# Minibinder substitutions against a PadR regulator domain

The binder covers a mixed surface on the PadR N-terminal domain-containing protein, a transcription regulator from Actinomycetes. The site spans a helical face and the neighboring strands and loops, with small residues, aromatic rings and basic side chains close together. Every structure and every effect on binding described here comes from computation, not experiment.

Target sequence: MADSQLRKGVLELIVLASLSRAPAYGGALLQRLENAGMAVSAGTLYPLLNRLKKAGHLAIHWEESPAGPPRKIYTITAAGRSYGERLAGEWRNLAAVVTSHLTALTTDRGDNNAGA

Starting binder, 82 residues: GLILRFTDKKRKPTNAKTPATFDFIDKKGNEYEVEGIFDGNTATVDISFLDPDEEYLFFYDTPDDDDDEVYYITPSDDPDIV

This is the structural model for those sequences.
């Protein structure tokens, strides 16, 4: 069970949602995702951040660091919020379809079939 | 200073020089960005700001190309560093 295509399919949405709550440098975002149960590698996250920036969904600025080099801070843009809202809508529609089919699976797992 | 000569073997060489942005990420997640130029499939990048004994993840970006590949370098260990 090395791969989770399900996680990869929602990573973009989760990243946009996290940055909508607060801007972050990449290291902080990695930690936020890990704490939320969505751990990803730097090799997955940083190229995604770059693609979102190129698409106009994130902006960057550099902040001085007292103990080290300046940090690239990612901030969601107005276009990024609109894109994230559209993705969230698509996710909710997809989740409703999946949930309907999972209900069939849980019913078939025998909560009401214990006597069969 | 430290100079990286980076060759991307999957990149088709051209006569045109192509600007590129290189991002380097250390183990703490700090990003360092530097401009470079590809001459064909090889770019020369001033990495004097990097610690030669640390490992970095890096990738580059050009106006014409979306590439998801990442690369790893420890400058003191890499033969392409001068």
């Amino acid at each position: 069970m090395a791969d989770s295509q399900l996680r990869k399919g929602v990573l973009e949405l989760i990243v946009l949602a996290s940055l909508s709550r607060a801007p972050a440098y990449g290291g902080a975002l990695l930690q936020r995702l890990e704490n939320a149960g969505m751990a990803v590698s730097a090799g997955t996250l940083y190229p995604l951040l770059n693609r979102l920036k190129k698409a106009g969904h994130l902006a960057i600025h550099w902040e001085e660091s007292p103990a080290g080099p300046p940090r690239k801070i990612y901030t969601i843009t107005a276009a990024g919020r609109s894109y994230g809202e559209r993705l969230a809508g698509e996710w909710r529609n997809l989740a409703a379809v999946v949930t309907s089919h999972l209900t069939a699976l849980t019913t078939d797992r025998g909560d009401n079939n214990a006597g069969a | 200073g430290l100079i990286l000569r980076f060759t991307d073997k999957k990149r088709k060489p051209t006569n045109a020089k192509t600007p590129a942005t290189f991002d380097f990420i250390d183990k703490k997640g700090n990003e360092y960005e530097v401009e470079g130029i590809f001459d064909g499939n090889t770019a020369t990048v001033d990495i004097s700001f990097l610690d030669p004994d640390e490992e970095y993840l890096f990738f580059y970006d050009t106006p014409d190309d979306d590439d998801d590949e990442v690369y790893y370098i420890t400058p003191s260990d890499d033969p392409d560093i001068v």

Each step is compared with the template, the best design up to that point. All substitutions are in the binder.

## 1. N30A

N30A is expected to hurt, though with some doubt. In the binder's third strand, N30 has no lasting hold on the target, and alanine only grazes target P69. These contacts do not explain a loss. The template keeps N30.

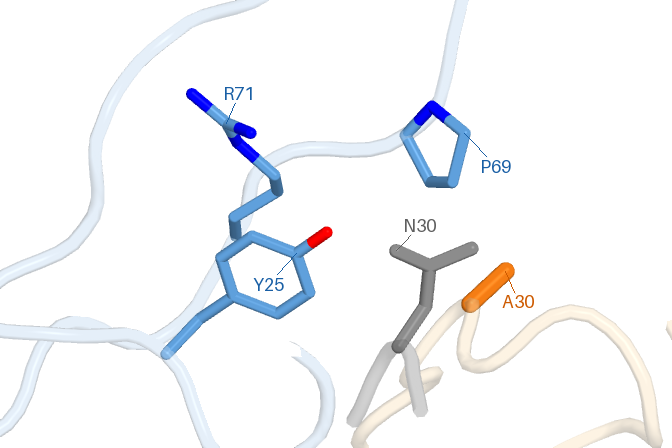
N30A near target Y25, P69 and R71, with the old side chain gray, the new one orange and target residues blue, as in all close-ups. Here and below, any dashes link polar atoms that lie close in one sampled model; the text goes by what most predictions agree on, which may be fewer bonds.

## 2. D23Q/D66S

D23Q/D66S is predicted to improve binding. In the second strand, D23 forms a salt bridge with target K72, whereas the longer, neutral glutamine hydrogen-bonds to both K72 and N50. Loop residue 66 gives up its salt bridge to target K54 and only brushes R51 and K54, while binder D61 gains a hydrogen bond to target N50. The new hydrogen bonds may outweigh the lost charge pairs, but neither substitution can be credited alone. Both enter the template.

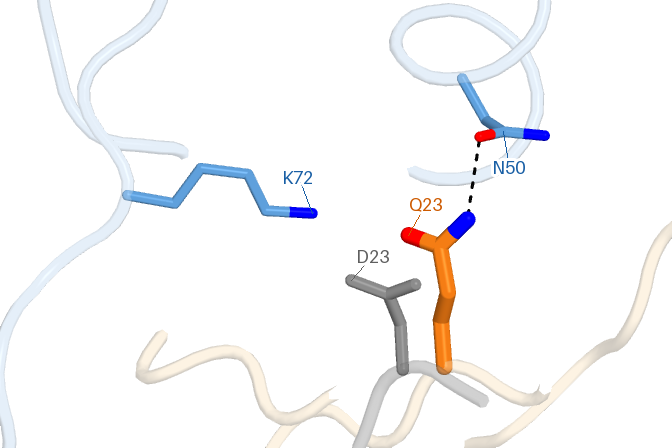
D23Q beside target N50 and K72.

## 3. L57K

L57K is predicted to impair binding severely. From the fifth strand, L57 lies against target A42 and G43, and with lysine the complex cannot be modelled reliably. That small, nonpolar patch probably offers nothing to offset the cost of burying a charge. Leucine stays.

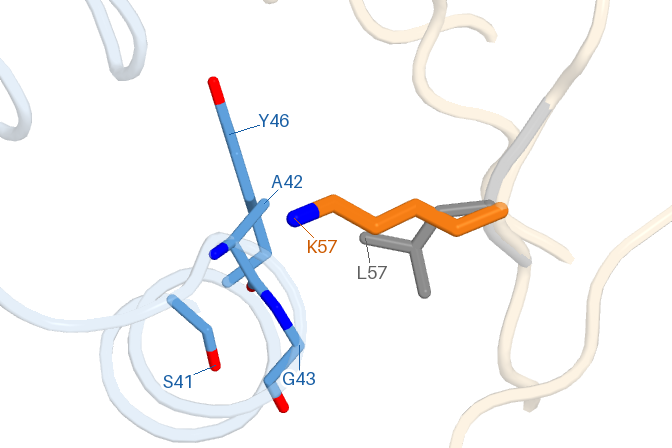
L57K laid onto the template's pose, with target S41, A42, G43 and Y46.

## 4. E33Q/F59A

A large reduction in affinity is expected from E33Q/F59A. In the template, E33 of the third strand pairs with target K72, and F59 of the fifth rests on target Y46, P47 and N50. The variant has no dependable placement on the target. Removing either the charge or the broad aromatic contact could be responsible, and the pair is rejected.

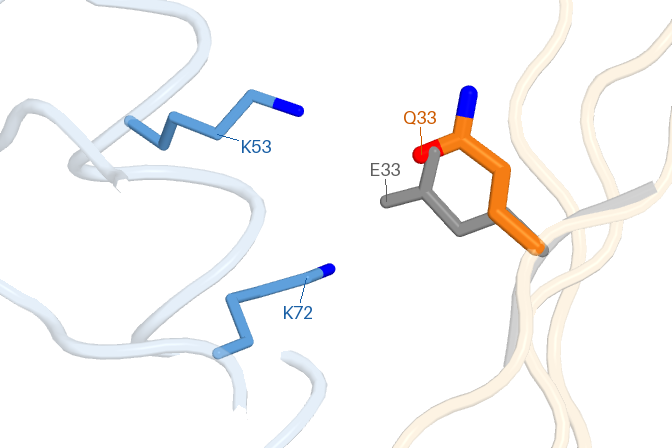
E33Q laid onto the template's pose, with target K53 and K72.

## 5. E31I

E31I is expected to hurt greatly. E31, in the third strand, nestles against target Y46, K72 and Y74, with a salt bridge to the lysine and a hydrogen bond to Y74. Isoleucine can make neither polar interaction, which may be why no credible bound arrangement emerges. The template retains glutamate.

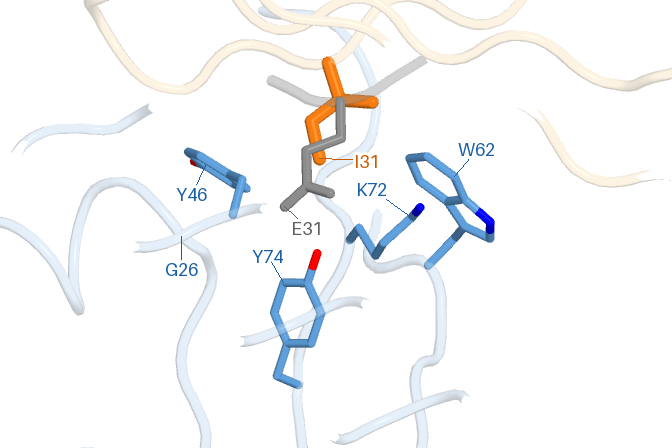
E31I among target Y46, W62, K72 and Y74.

## 6. V70A

V70A is predicted to impair binding. Loop residue V70 covers target G43 and P47, but alanine reaches only G43. Binder L57 picks up contact with target Y46, apparently too little to make up for leaving the proline uncovered. Valine is kept.

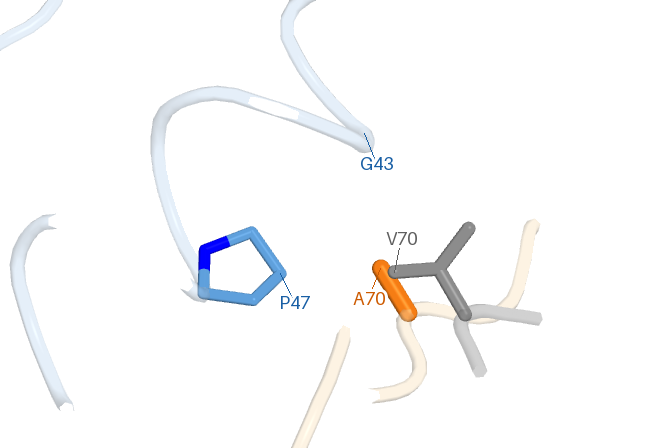
V70A facing target G43 and P47.

## 7. P63M

P63M is expected to leave affinity essentially unchanged. Proline and methionine alike only skim target K54 from this loop, so the added nonpolar length seems to find nothing to engage. The substitution is not carried forward.

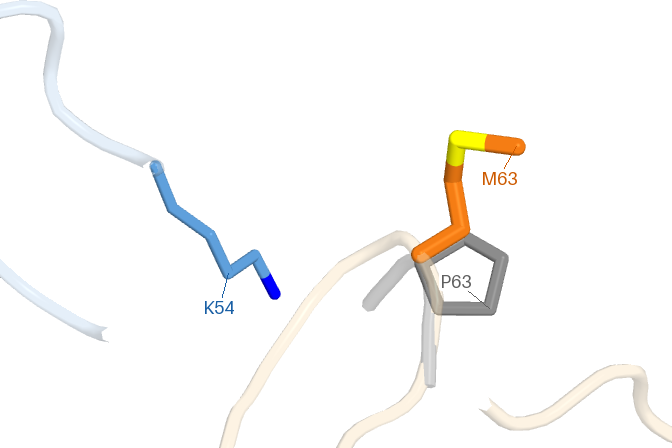
P63M near target K54.

## 8. G29H

G29H is expected to enhance affinity. Glycine, in the third strand, makes only glancing contact with target Y25, G27 and Y46. Histidine settles against Y25 and G27 and hydrogen-bonds to Y46, suggesting that a polar ring can both fill this space and satisfy the tyrosine. Although binder Y32 loses contact with target P69, H29 joins the template.

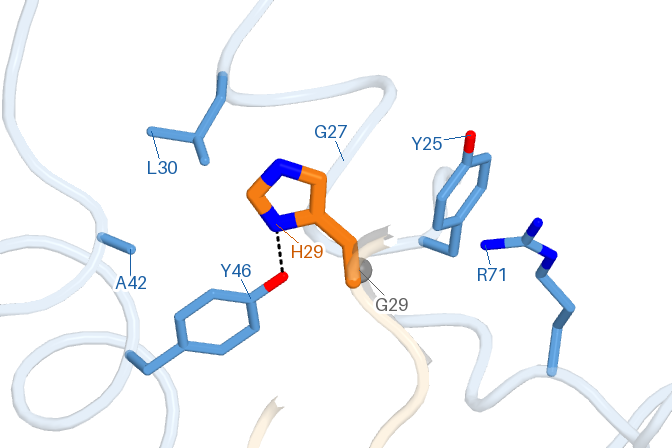
G29H surrounded by target Y25, G27, L30, A42, Y46 and R71.

## 9. D65N

No appreciable change in binding is predicted for D65N. In the current template this loop aspartate is only marginally in contact with target K54, as is the asparagine. Its charge appears to contribute little, and the template is unchanged.

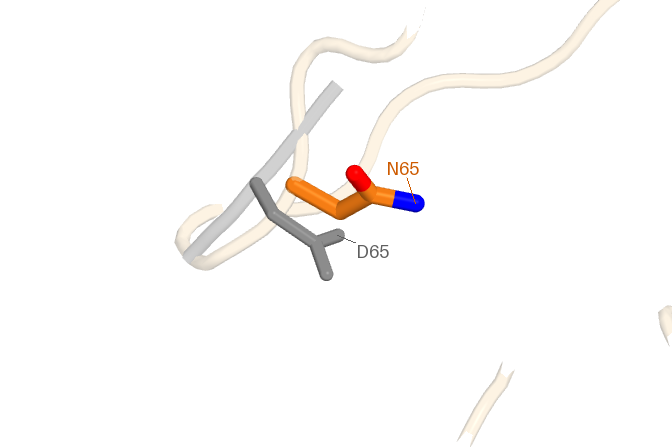
D65N, with no target residue close enough to be drawn.

## 10. V70L

V70L is expected to reduce affinity. Leucine meets the same target residues as valine, G43 and P47, so the contacts give no direct explanation. Since alanine also fares worse, the compact, branched shape of valine may suit this spot better than a smaller or longer side chain. V70 remains.

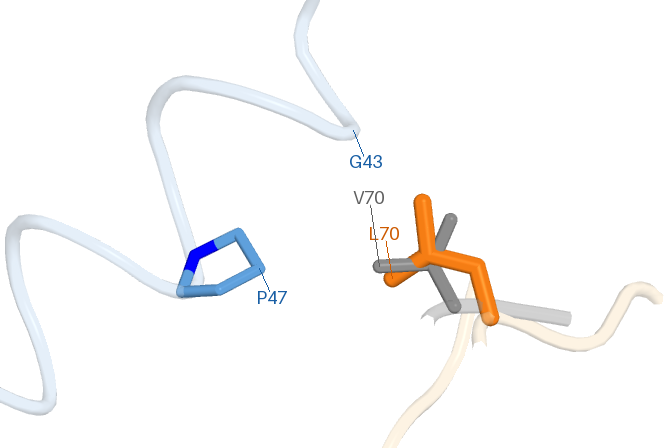
V70L against target G43 and P47.

## 11. H29W/V70L

H29W/V70L is predicted to impair binding sharply. Tryptophan contacts target G27, L30, A42 and Y46 but gives up histidine's contact with Y25 and hydrogen bond to Y46. L70 still covers target G43 and P47.

Elsewhere, binder E33 gains contact with target W62, but Q23 loses its hydrogen bond to target N50, E31 its packing against Y74, and F59 its packing against Y46. V70L is already unfavorable alone, and the bulky indole may add to the damage by shifting the interface. Neither is adopted.

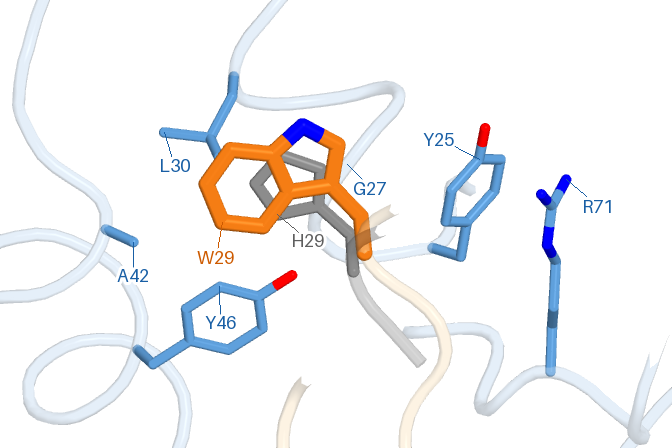
H29W with target Y25, G27, L30, A42, Y46 and R71.

## 12. L57E

L57E is expected to hurt substantially. Glutamate keeps only a faint contact with target A42 and G43, where leucine sits snugly, and binder V70 comes away from target P47. Both a positive and a negative residue have now fared badly here, which points to a need for nonpolar cover. The template keeps L57.

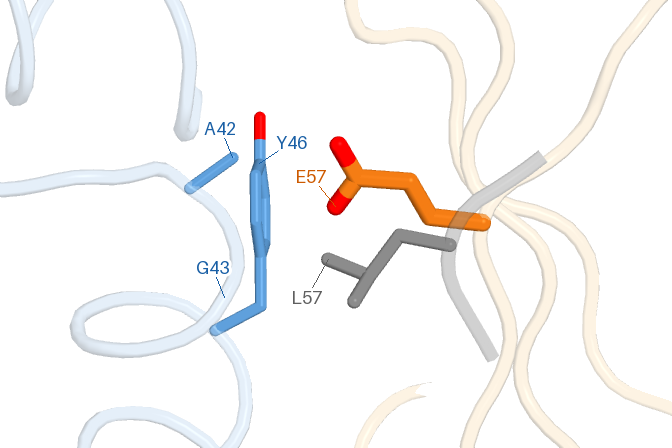
L57E opposite target A42, G43 and Y46.

## 13. N30F

N30F is predicted to improve binding. In this template N30 leans on target P69, and phenylalanine extends that contact to G68 and R71. Binder Y32 also regains P69. Glycine, proline and the stem of arginine offer good surfaces for a flat ring, and a preference for more bulk would fit the possible loss with alanine. F30 is carried forward.

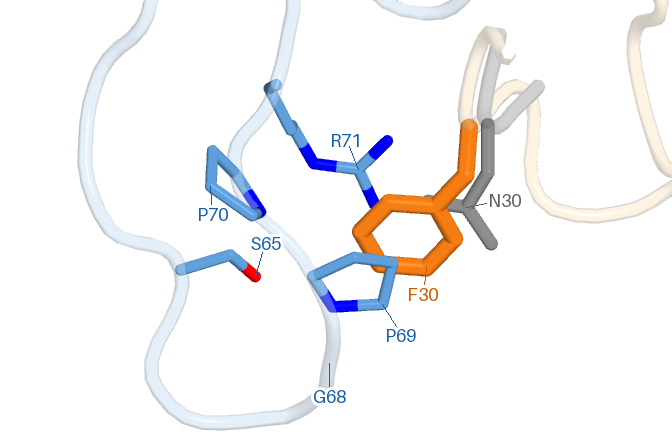
N30F alongside target S65, G68, P69, P70 and R71.

## 14. Q23L/D68A

Q23L/D68A is expected to have little net effect on affinity. Leucine loses glutamine's hydrogen bonds to target N50 and K72 and just grazes them. In the loop, alanine drops the salt bridge from D68 to target R51 and lightly brushes P47. These polar links may be worth little, perhaps because water competes for them, or the substitutions may offset each other. Q23 and D68 stay.

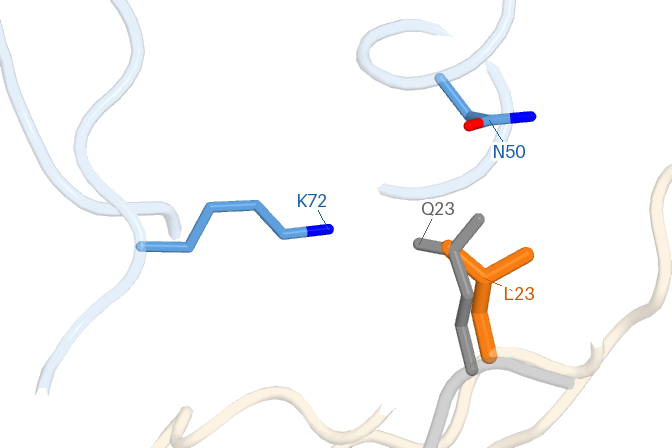
Q23L next to target N50 and K72.

## 15. L57A

L57A is expected to reduce affinity. Alanine is too short to maintain leucine's contact with target A42 and G43, or with any other target residue. The loss is milder than with lysine or glutamate, suggesting that a gap here costs less than a charge. Leucine is retained.

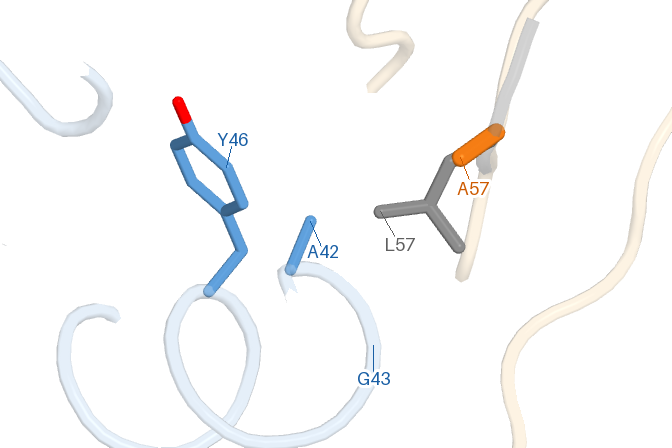
L57A across from target A42, G43 and Y46.

## 16. E31L/D61S

E31L/D61S is predicted to impair binding heavily. Leucine still lies against target Y46 and K72, but the salt bridge to K72 and all engagement with Y74 disappear. In the fifth strand, serine surrenders the packing and salt bridge of D61 with target K54, and merely skims N50 and K54. Binder D68 draws against target R51, evidently without compensating. The result agrees with E31I, although the share due to D61S is unknown. Both are discarded.

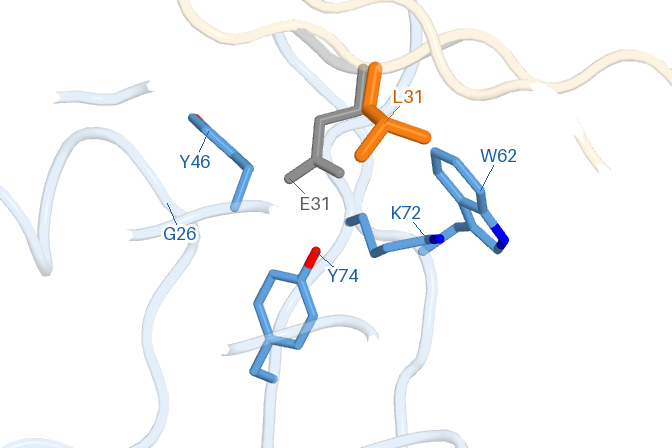
E31L among target Y46, W62, K72 and Y74.

## 17. H29W/D68G

H29W/D68G is expected to hurt. Tryptophan spreads over target Y25, G27, L30, A42 and Y46, yet loses the hydrogen bond to Y46 and the backbone hydrogen bond to R71 seen with histidine. Glycine removes the salt bridge from D68 to target R51 and sits only loosely by P47. Binder E33 again meets target W62, while D61 loses its salt bridge to target K54.

Both tryptophan variants lack the hydrogen bond to Y46, a plausible shared weakness, but H29W is never tested alone. The template stands.

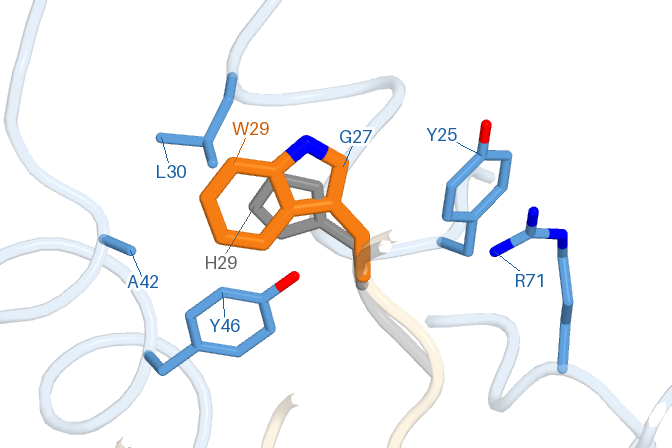
H29W near target Y25, G27, L30, A42, Y46 and R71.

## 18. E31R

A steep loss of affinity is expected with E31R. The glutamate that bridges to target K72 and hydrogen-bonds to Y74 becomes a larger, positive residue, and the model no longer settles on a trustworthy complex. Repulsion from K72 is plausible, but the losses with neutral replacements suggest that the missing carboxylate matters in itself. E31 is kept.

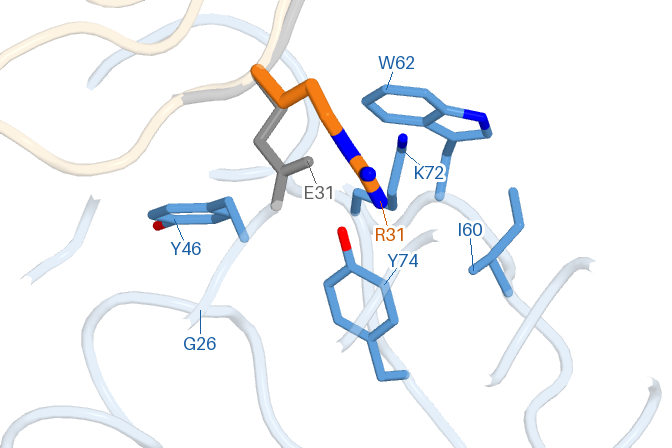
E31R laid onto the template's pose, with target Y46, W62, K72 and Y74.

## The resulting design

The best design carries D23Q/G29H/N30F/D66S. It is predicted to bind far better than the starting binder, and its interface is modelled with confidence.

Final sequence: GLILRFTDKKRKPTNAKTPATFQFIDKKHFEYEVEGIFDGNTATVDISFLDPDEEYLFFYDTPDDSDDEVYYITPSDDPDIV

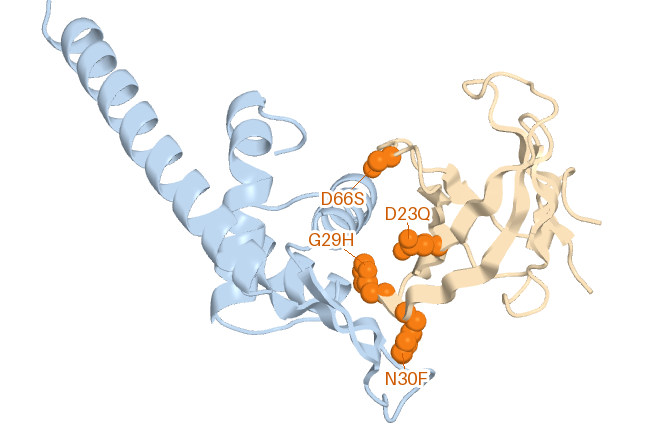
The whole final complex, with the target pale blue, the binder pale orange and the side chains that differ from the start as orange spheres.

## What this target wants

The predictions favor a binder that surrounds target Y46 and pairs with the nearby K72. Binder position 31 needs glutamate, linking to target K72 and Y74. On the helical face, leucine at binder 57 and valine at 70 best cover target A42, G43 and P47. Histidine at binder 29 supplies both packing and a hydrogen bond to target Y46, and phenylalanine at 30 suits the target loop around P69.

Binder E33, F59 and D61 are worth preserving, although each is changed only as part of a pair. Loop positions 63 and 65 appear tolerant, and 23 and 68 may be as well.

The models argue against nonpolar or positive residues at binder 31, a charge or a very short side chain at 57, and shrinking or lengthening V70. Tryptophan at 29 also deserves caution, since it touches more of the target without yielding a better predicted binder in either pairing.